The starting design is an 83-residue, three-helix minibinder against a CPA1 family monovalent cation:H+ antiporter, of which the sequence here may be a single domain.

Target sequence: MAFGRTSPRDLPLFADLSGREIKDIFRAGEEVSVPAGWSLILEQTPPDAAYLILAGTASVRVKGEEIAELGPGDIAGEVAVRQNRLRTATVTARSRLQLLHFTREKFDDLTTRLPNFRDAIDATIAERRGPQPNA

Starting binder sequence: GDAQIIAPAEDLIKAAEDVLENGPEAPNALFSGMSKETLEAYLRQAEQNYADELKANGGKLSKELDAAFKRFIALVKELIAQH

The predicted pose of the binder on its target:
């Protein structure tokens, strides 16, 4: 296993997904890396994208106040995409992030075609149980 | 910690250049699919970060950092103009 990146099978989000489903997810997304300090999601912007964190951590802030931290296996921006509403939180890389980036269109397609993925996302969000902003 | 002032990293600049050159099929898709509204928000953030960095440093930045801010801002403006 490469230093600083968890195998897809080790991410909690993928625990109940098949290898084929995981491959479909990676095919629909694009792997990107962003530096510490980059805000991958800004408050009051349209829900253009969702991001799966593969490595690193990010802060979630609402009106400047940090309310949560995201790490490997977490999805940023899914709630706003599914609700088609403006983002209510800013998500900023606390470390360099390795991400799987989905456009809104590709994310909507995946969650429609892969209900196990949608269920896994819902379970991950429910486990966080902090404030659930539209980020 | 203090709020981080975002400085344009080389990989962010390259990501913007990739999308301008290749459109939505760019190798680095970070800016792909962003709406005009999202790009305008990033432009405002980049311009504010540049202004804040200048103020924090008495109106002077290294040549490299100044060029990076200016380049990133210009690239985001070009992305907006394509919308």
């Amino acid at each position: 296993m490469a230093f600083g990146r968890t195998s897809p099978r080790d991410l909690p989000l993928f625990a109940d997904l098949s290898g084929r489903e995981i491959k479909d997810i990676f095919r629909a997304g694009e792997e990107v890396s962003v530096p510490a300090g980059w805000s991958l999601i800004l408050e009051q912007t349209p829900p253009d994208a969702a991001y799966l964190i593969l490595a690193g951590t990010a802060s979630v802030r609402v009106k400047g106040e940090e309310i949560a931290e995201l790490g490997p296996g977490d999805i940023a921006g899914e709630v706003a995409v599914r609700q088609n509403r403006l983002r209510t939180a800013t998500v900023t890389a606390r470390s360099r992030l390795q991400l799987l980036h989905f456009t809104r269109e590709k994310f909507d397609d995946l969650t429609t075609r892969l209900p196990n993925f949608r269920d896994a996302i819902d379970a991950t969000i429910a486990e966080r149980r902090g404030p659930q902003p539209n980020a | 910690g203090d709020a981080q002032i975002i400085a344009p990293a080389e990989d962010l600049i390259k990501a913007a250049e990739d999308v301008l050159e290749n459109g939505p099929e760019a190798p680095n898709a970070l800016f792909s699919g962003m709406s005009k509204e999202t790009l305008e928000a990033y432009l405002r953030q980049a311009e504010q970060n540049y202004a804040d960095e200048l103020k924090a440093n008495g109106g002077k930045l290294s040549k490299e950092l100044d060029a990076a801010f200016k380049r990133f801002i210009a690239l985001v403006k070009e992305l907006i103009a394509q919308h």

The binder sits across a patch of strands and loops. On helix 1, Ile6 meets target Gly37, Ala9 and Leu12 rest on target Pro35, and Asp11 forms a salt bridge with target Arg96. In the following loop, Ala29 and Leu30 lie against target Glu30 and Val34, respectively. Binder Ser35 and Thr38 hydrogen-bond to target Asp48, while binder Leu12, Phe31, Tyr42 and Phe72 gather around target Trp38.

All structures and binding changes here are computed predictions, unconfirmed by measurement. Each trial mutates the parent, meaning the best binder design up to that point.

## Trial 1: Pro27Lys and Gly33Lys

Pro27Lys and Gly33Lys put two lysines in the binder loop, where Pro27 has no lasting target contact and Gly33 only grazes target Asp48. The variant is predicted to be a far worse binder than the parent. It has no reliable placement on the target. Proline and glycine may help shape the loop, but the two effects cannot be separated.

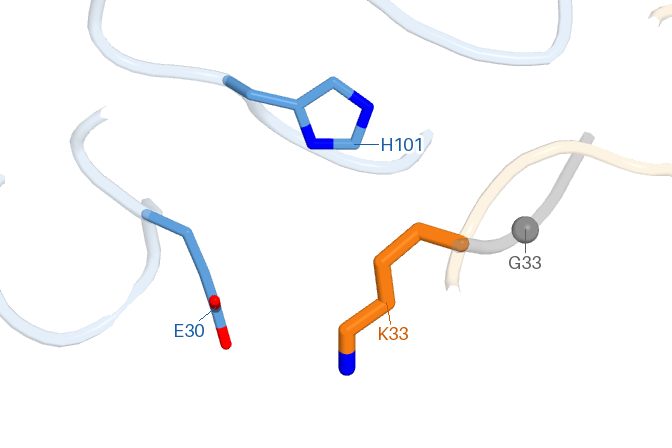
Gly33Lys with target Glu30 and His101, showing the old residue in gray, the new side chain in orange and target residues in blue. These views use one predicted model apiece and draw its polar contacts as dashes; the discussion ignores those that don't recur across predictions.

## Trial 2: Phe72Ile

Phe72Ile replaces the helix 3 ring that rests against target Trp38. Binding is expected to be much looser than the parent's. No dependable bound arrangement emerges. Isoleucine is shorter and branches near the backbone, so it probably cannot fill the ring's space.

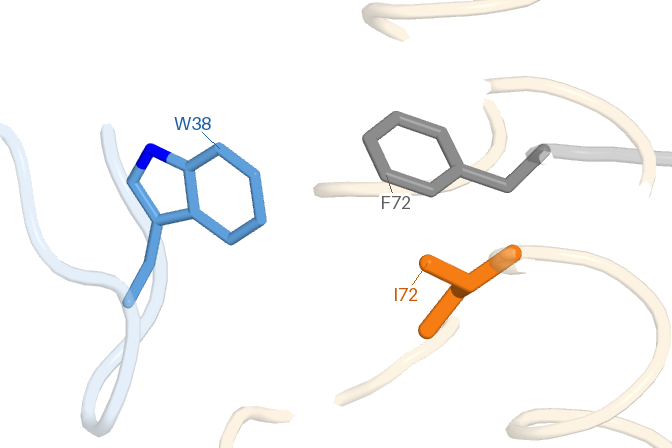
Phe72Ile with target Trp38.

## Trial 3: Leu30Thr

Leu30Thr changes the loop residue lying on target Val34. By prediction, the mutant should bind far less avidly than the parent. Its position on the target is uncertain, but a small, polar threonine is plausibly a poor substitute for leucine against a hydrophobic valine.

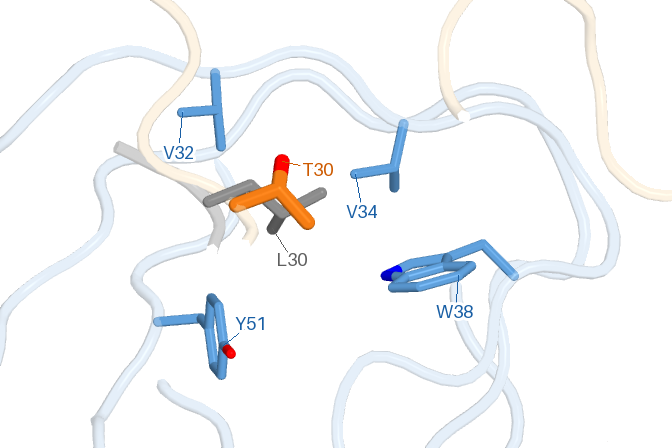
Leu30Thr with target Val32, Val34, Trp38 and Tyr51.

## Trial 4: Ala29Pro

Ala29Pro alters the loop residue touching target Glu30. Next to the parent, the variant is predicted to bind better, and it becomes the new parent. Pro29 keeps that contact and adds target Val32. Its ring offers more nonpolar surface and restricts the backbone, which may steady the loop against the target strand.

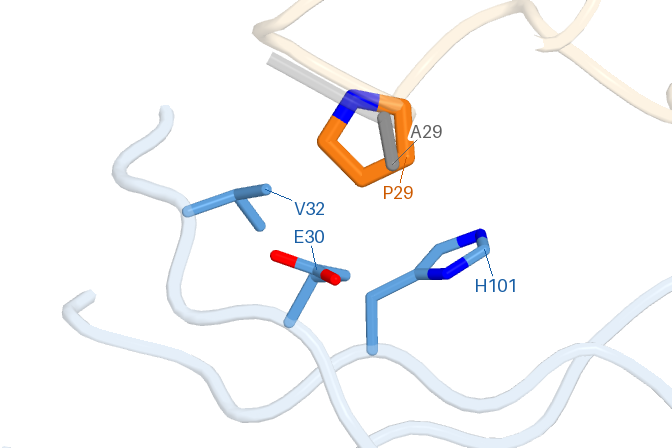
Ala29Pro with target Glu30, Val32 and His101.

## Trial 5: Phe72Leu

Phe72Leu puts another aliphatic residue in place of the ring contacting target Trp38. The modelled variant is a far worse binder than the parent. Leu72 makes no persistent target contact. Binder Ala9 also leaves target Pro35, Ser35 loses a hydrogen bond to target Asp48, and Tyr42 stops packing against target Ser39. Together with the isoleucine result, this suggests that the ring supports the wider interface.

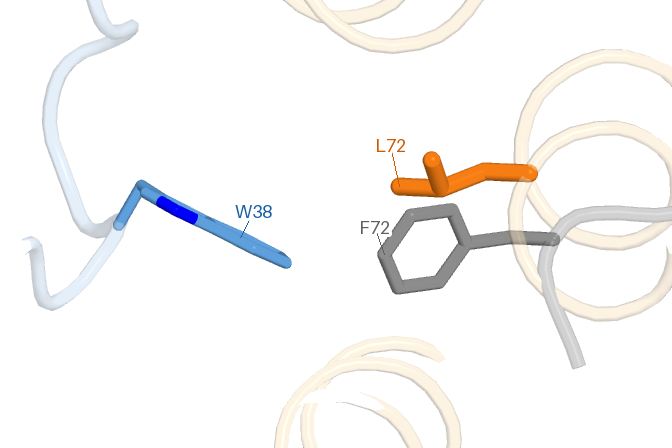
Phe72Leu with target Trp38.

## Trial 6: Asn28Tyr

Asn28Tyr enlarges a loop residue that only brushes target Val32. The prediction is for looser binding than the parent's. Tyr28 nevertheless lies against target Val32 and Ser33 and hydrogen-bonds to the latter's backbone. These added contacts do not explain the result.

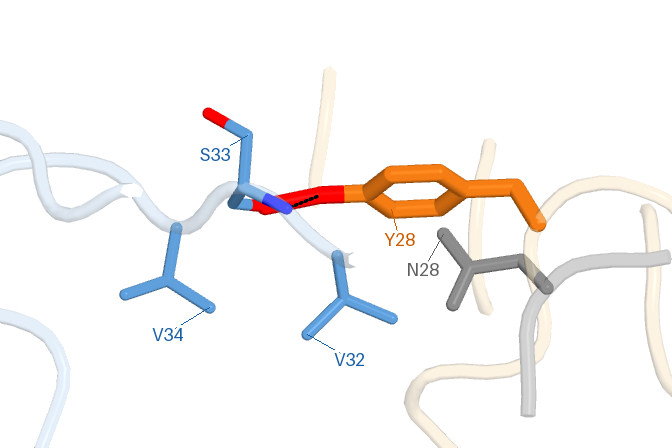
Asn28Tyr with target Val32, Ser33 and Val34.

## Trial 7: Thr38Gln

Thr38Gln lengthens the helix 2 side chain that hydrogen-bonds to target Asp48. The mutant is expected to bind much less avidly than the parent. It cannot be placed with confidence. Glutamine can donate a hydrogen bond too, but its donor probably sits too far out to replace the threonine hydroxyl.

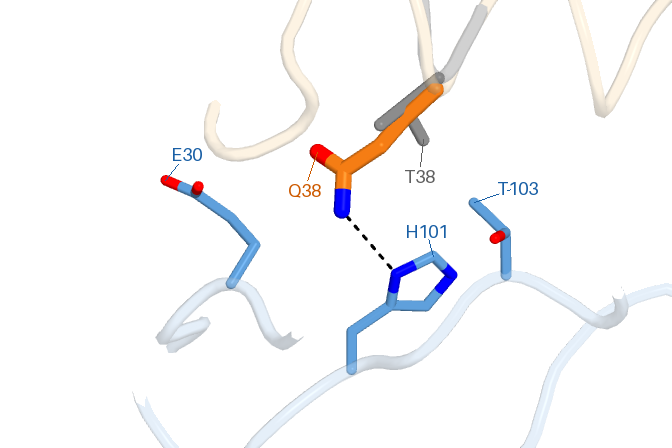
Thr38Gln with target Glu30, His101 and Thr103, the parent overlaid on the new pose.

## Trial 8: Phe31Val and Met34Tyr

Phe31Val shrinks a loop residue resting on target Trp38, while Met34Tyr enlarges one that just reaches target Asp48. Compared with the parent, the variant is computed to bind far worse. Its bound geometry is unresolved. Losing one ring or having to accommodate another could upset the loop, and neither mutation is tested alone.

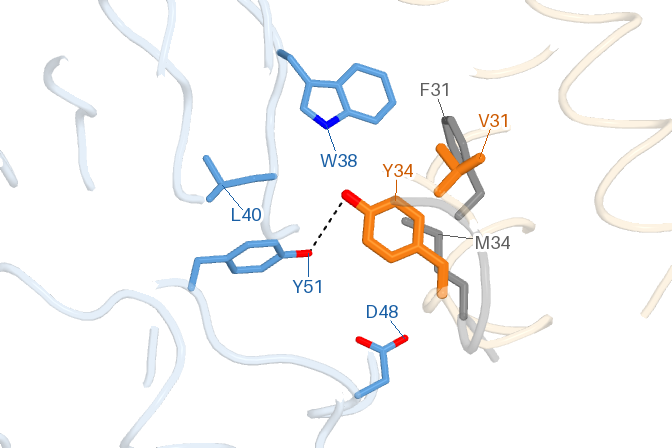
Phe31Val and Met34Tyr with target Trp38, Leu40, Asp48 and Tyr51.

## Trial 9: Thr38Asn

Thr38Asn substitutes a short amide for the hydroxyl bonded to target Asp48. For this target, the variant is a far worse predicted binder than the parent. No trustworthy pose results. Since neither amide substitutes for threonine, the site seems to depend on its compact shape or exact hydroxyl placement.

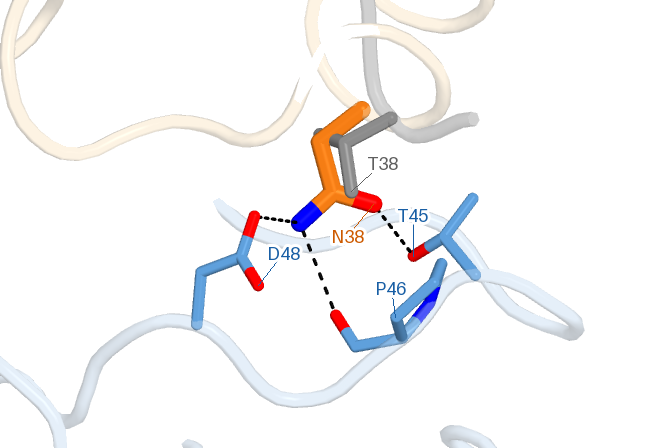
Thr38Asn with target Thr45, Pro46 and Asp48.

## Trial 10: Glu10Lys and Tyr42Phe

Glu10Lys reverses a helix 1 charge that has no stable target contact. Tyr42Phe removes the hydroxyl from a helix 2 residue that touches target Trp38, Ser39 and Leu42 and hydrogen-bonds to the target backbone at Ser39 and Leu40. Predicted binding is tighter than the parent's, and both mutations carry forward.

Lys10 still has no steady partner on the target, while Phe42 gives up the hydrogen bonds and nestles against target Trp38, Leu40 and Leu42. Binder Pro8 and Asp11 take over from Ala9 on target Pro35, Asn28 gains a bond to the backbone of target Ser33, and Phe72 eases off target Trp38. A nonpolar ring may suit this hydrophobic patch, though a contribution from the charge change cannot be excluded.

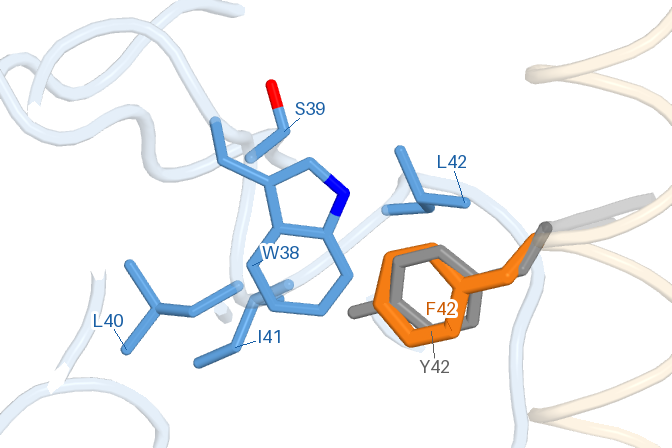
Tyr42Phe with target Trp38, Ser39, Leu40, Ile41 and Leu42.

## Trial 11: Phe42Tyr and Phe72Leu

Phe42Tyr restores the hydroxyl to the ring lying on target Trp38, Leu40 and Leu42, and Phe72Leu replaces a ring now only skimming target Trp38. The mutant should bind less avidly than the parent, according to the prediction. Tyr42 regains its bonds to the target backbone, but Leu72 has no sustained contact, and binder Leu30 and Met34 leave target Trp38. The earlier Phe72Leu result makes that mutation a plausible cause, though this trial does not isolate it.

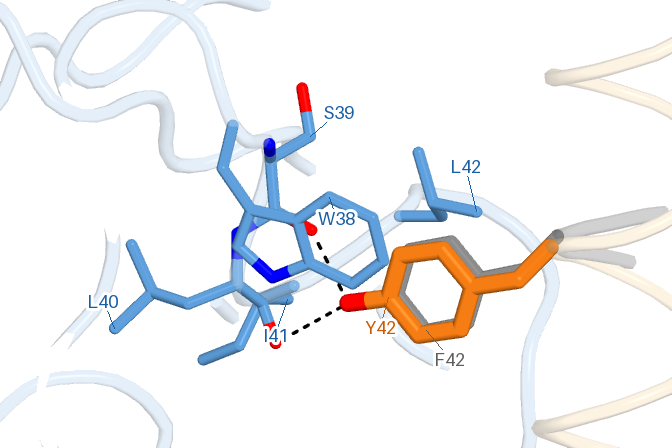
Phe42Tyr with target Trp38, Ser39, Leu40, Ile41 and Leu42.

## Trial 12: Pro8Ile

Pro8Ile changes the helix 1 residue set against target Pro35. Beside the parent, the variant is modelled as binding far worse. Ile8 loses that contact and only glances off target Trp38. Proline's compact ring, or its effect on the helix backbone, may be what seats this segment.

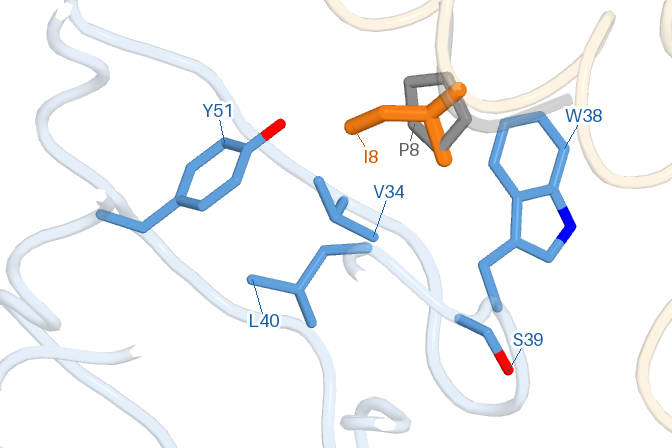
Pro8Ile with target Val34, Trp38, Ser39, Leu40 and Tyr51, the parent overlaid on the new pose.

## Trial 13: Asn28Ser and Pro29Tyr

Asn28Ser shortens a residue that now touches target Ser33 and hydrogen-bonds to its backbone and side chain. Pro29Tyr replaces the ring on target Glu30 and Val32. The variant is expected to be a much worse binder than the parent. It finds no well-defined placement. Reduced hydrogen-bond reach or a floppier, bulkier loop could each be responsible.

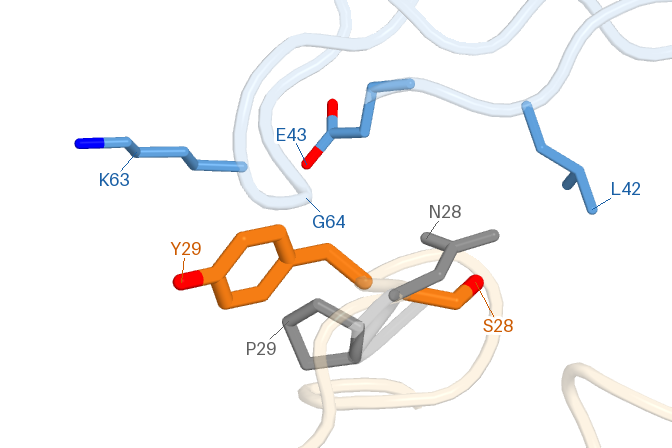
Asn28Ser and Pro29Tyr with target Leu42, Glu43, Lys63 and Gly64, the parent overlaid on the new pose.

## Trial 14: Asn28Tyr

Asn28Tyr returns, this time in a parent whose asparagine hydrogen-bonds to target Ser33. Computed binding is far looser than the parent's. The complex is too uncertain to assign contacts. The predicted penalty is larger than in trial 6, perhaps because the asparagine now has established bonds to lose.

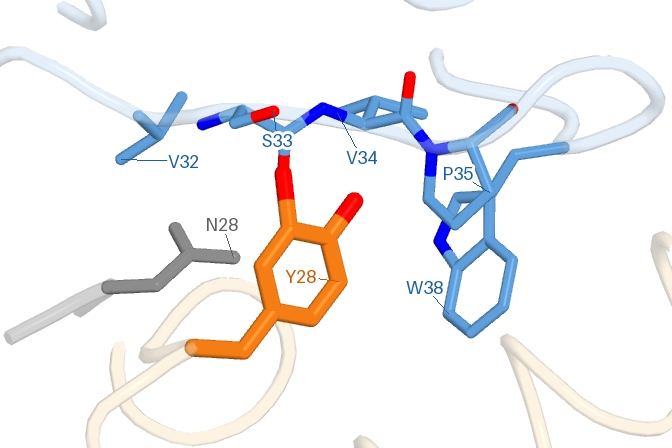
Asn28Tyr with target Val32, Ser33, Val34, Pro35 and Trp38.

## Trial 15: Ala9Leu

Ala9Leu extends a helix 1 residue that no longer has a consistent target contact. The mutant is predicted to bind more avidly than the parent and takes its place. Leu9 reaches target Trp38. On helix 2, Ala41 gains target Leu42, and Gln45 meets target Trp38 and bonds to the backbone of target Ser39. Binder Leu30, Phe31 and Met34 meanwhile release target Trp38. The longer side chain appears to let the helices take over from the loop in covering the tryptophan.

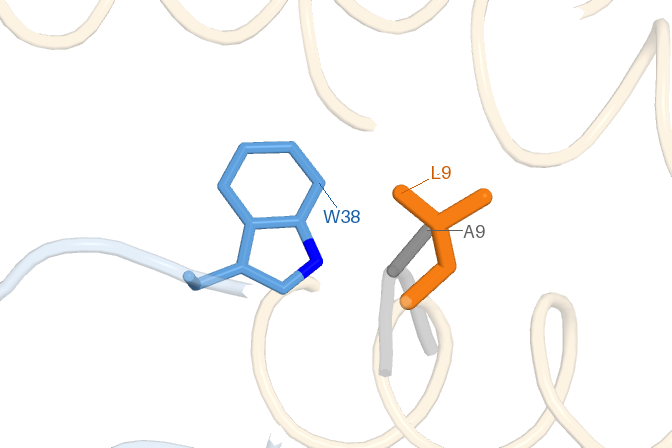
Ala9Leu with target Trp38.

## Trial 16: Leu12Tyr

Leu12Tyr puts an aromatic ring where helix 1 meets target Pro35 and Trp38. Next to the parent, the variant is expected to bind much worse. Tyr12 keeps both contacts and adds target Val34, but binder Gln45 loses its packing with target Ser39, as does binder Asn49 with target Trp38. The extra bulk may wedge helix 2 away.

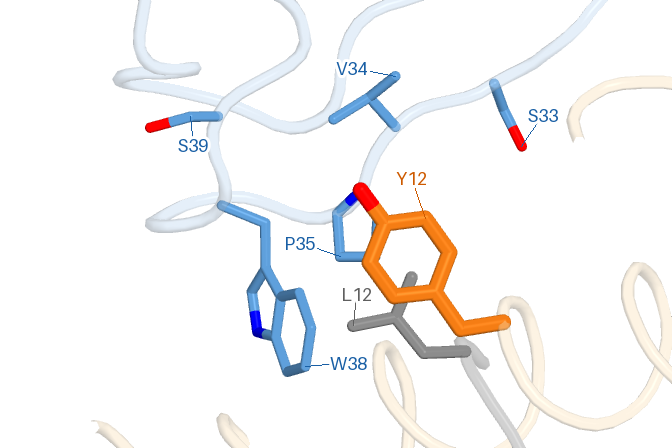
Leu12Tyr with target Ser33, Val34, Pro35, Trp38 and Ser39.

## Trial 17: Asn49Phe

Asn49Phe replaces a small polar helix 2 residue bordering target Trp38. The variant is computed to be a far worse binder than the parent. Phe49 contacts target Pro35 and Trp38, but the binder shifts. Its Pro8 picks up target Ser33, Val34 and Arg96, while Leu9 and Leu12 lose target Trp38 and Leu12 also loses target Pro35. The new ring seems to compete with those leucines for the same surface.

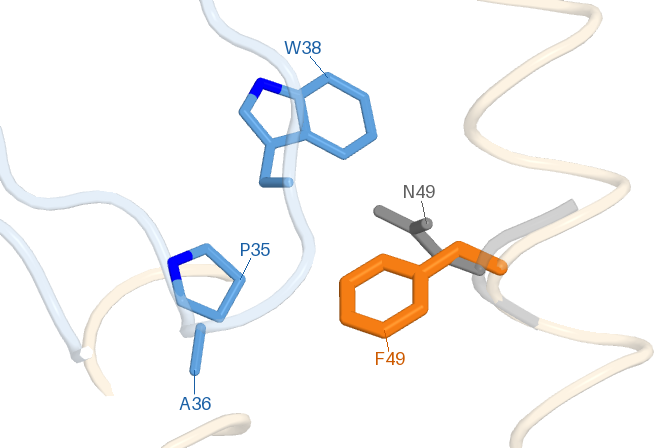
Asn49Phe with target Pro35, Ala36 and Trp38, the parent overlaid on the new pose.

## Trial 18: Leu9Phe

Leu9Phe enlarges a helix 1 leucine that lies on target Trp38. Modelled binding is much looser than the parent's. Phe9 holds no steady contact, binder Asn28 loses its bonds to target Ser33, and Pro29 leaves target Val32. New contacts join binder Pro8, Asp11 and Leu30 to target Arg96, Ser33 and His101, respectively. Leucine probably fits a space that alanine underfills and phenylalanine exceeds.

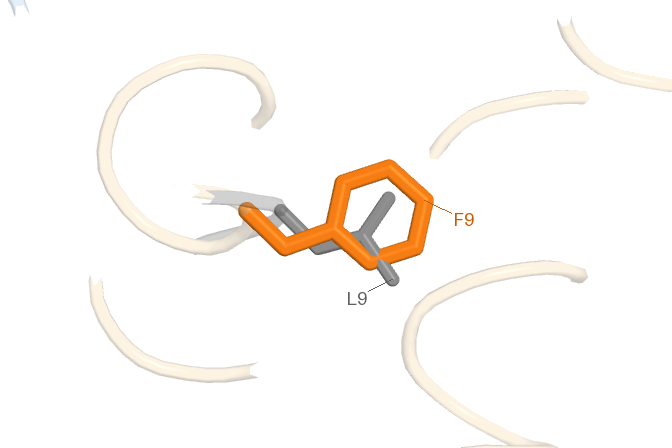
Leu9Phe, with the parent overlaid on the new pose.

## The resulting design and its interface

The best design overall comes from trial 15 and carries Ala9Leu, Glu10Lys, Ala29Pro and Tyr42Phe. It is predicted to bind far better than the starting design, with a confidently modelled interface.

Its sequence: GDAQIIAPLKDLIKAAEDVLENGPEAPNPLFSGMSKETLEAFLRQAEQNYADELKANGGKLSKELDAAFKRFIALVKELIAQH

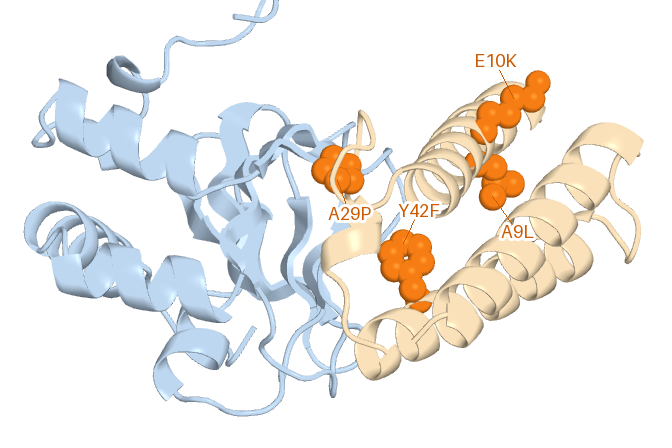
The whole final complex, with the target pale blue, the binder pale orange and side chains that differ from the start as orange spheres.

The predictions favor a binder that encloses target Trp38 with closely sized side chains. Binder Leu9, Leu12, Phe42 and Phe72 supply hydrophobic cover, and Gln45, Ala46 and Asn49 complete it. Leucine is preferred at binder positions 9 and 12, and phenylalanine at 72. Phenylalanine also looks suitable at 42, although its predicted gain comes only alongside Glu10Lys.

Around that center, the favored design sets compact Pro8 on target Pro35, rigid Pro29 on target Glu30 and Val32, and hydrophobic Leu30 on target Val32 and Val34. Short polar groups hold the edges: Asn28 bonds to target Ser33, Ser35 and Thr38 bond to target Asp48, and Asp11 pairs with target Arg96. The roles of binder Asp11 and Ser35 rest on modelled contacts alone, since neither is mutated.

The predictions disfavor aromatic bulk at binder positions 9, 12, 28 and 49, isoleucine at 8, threonine at 30, amides at 38, and leucine or isoleucine at 72. The paired loop mutations are disfavored too, without showing which member matters. A larger side chain can gain contacts of its own while costing others theirs, so each mutation is best judged across the whole interface.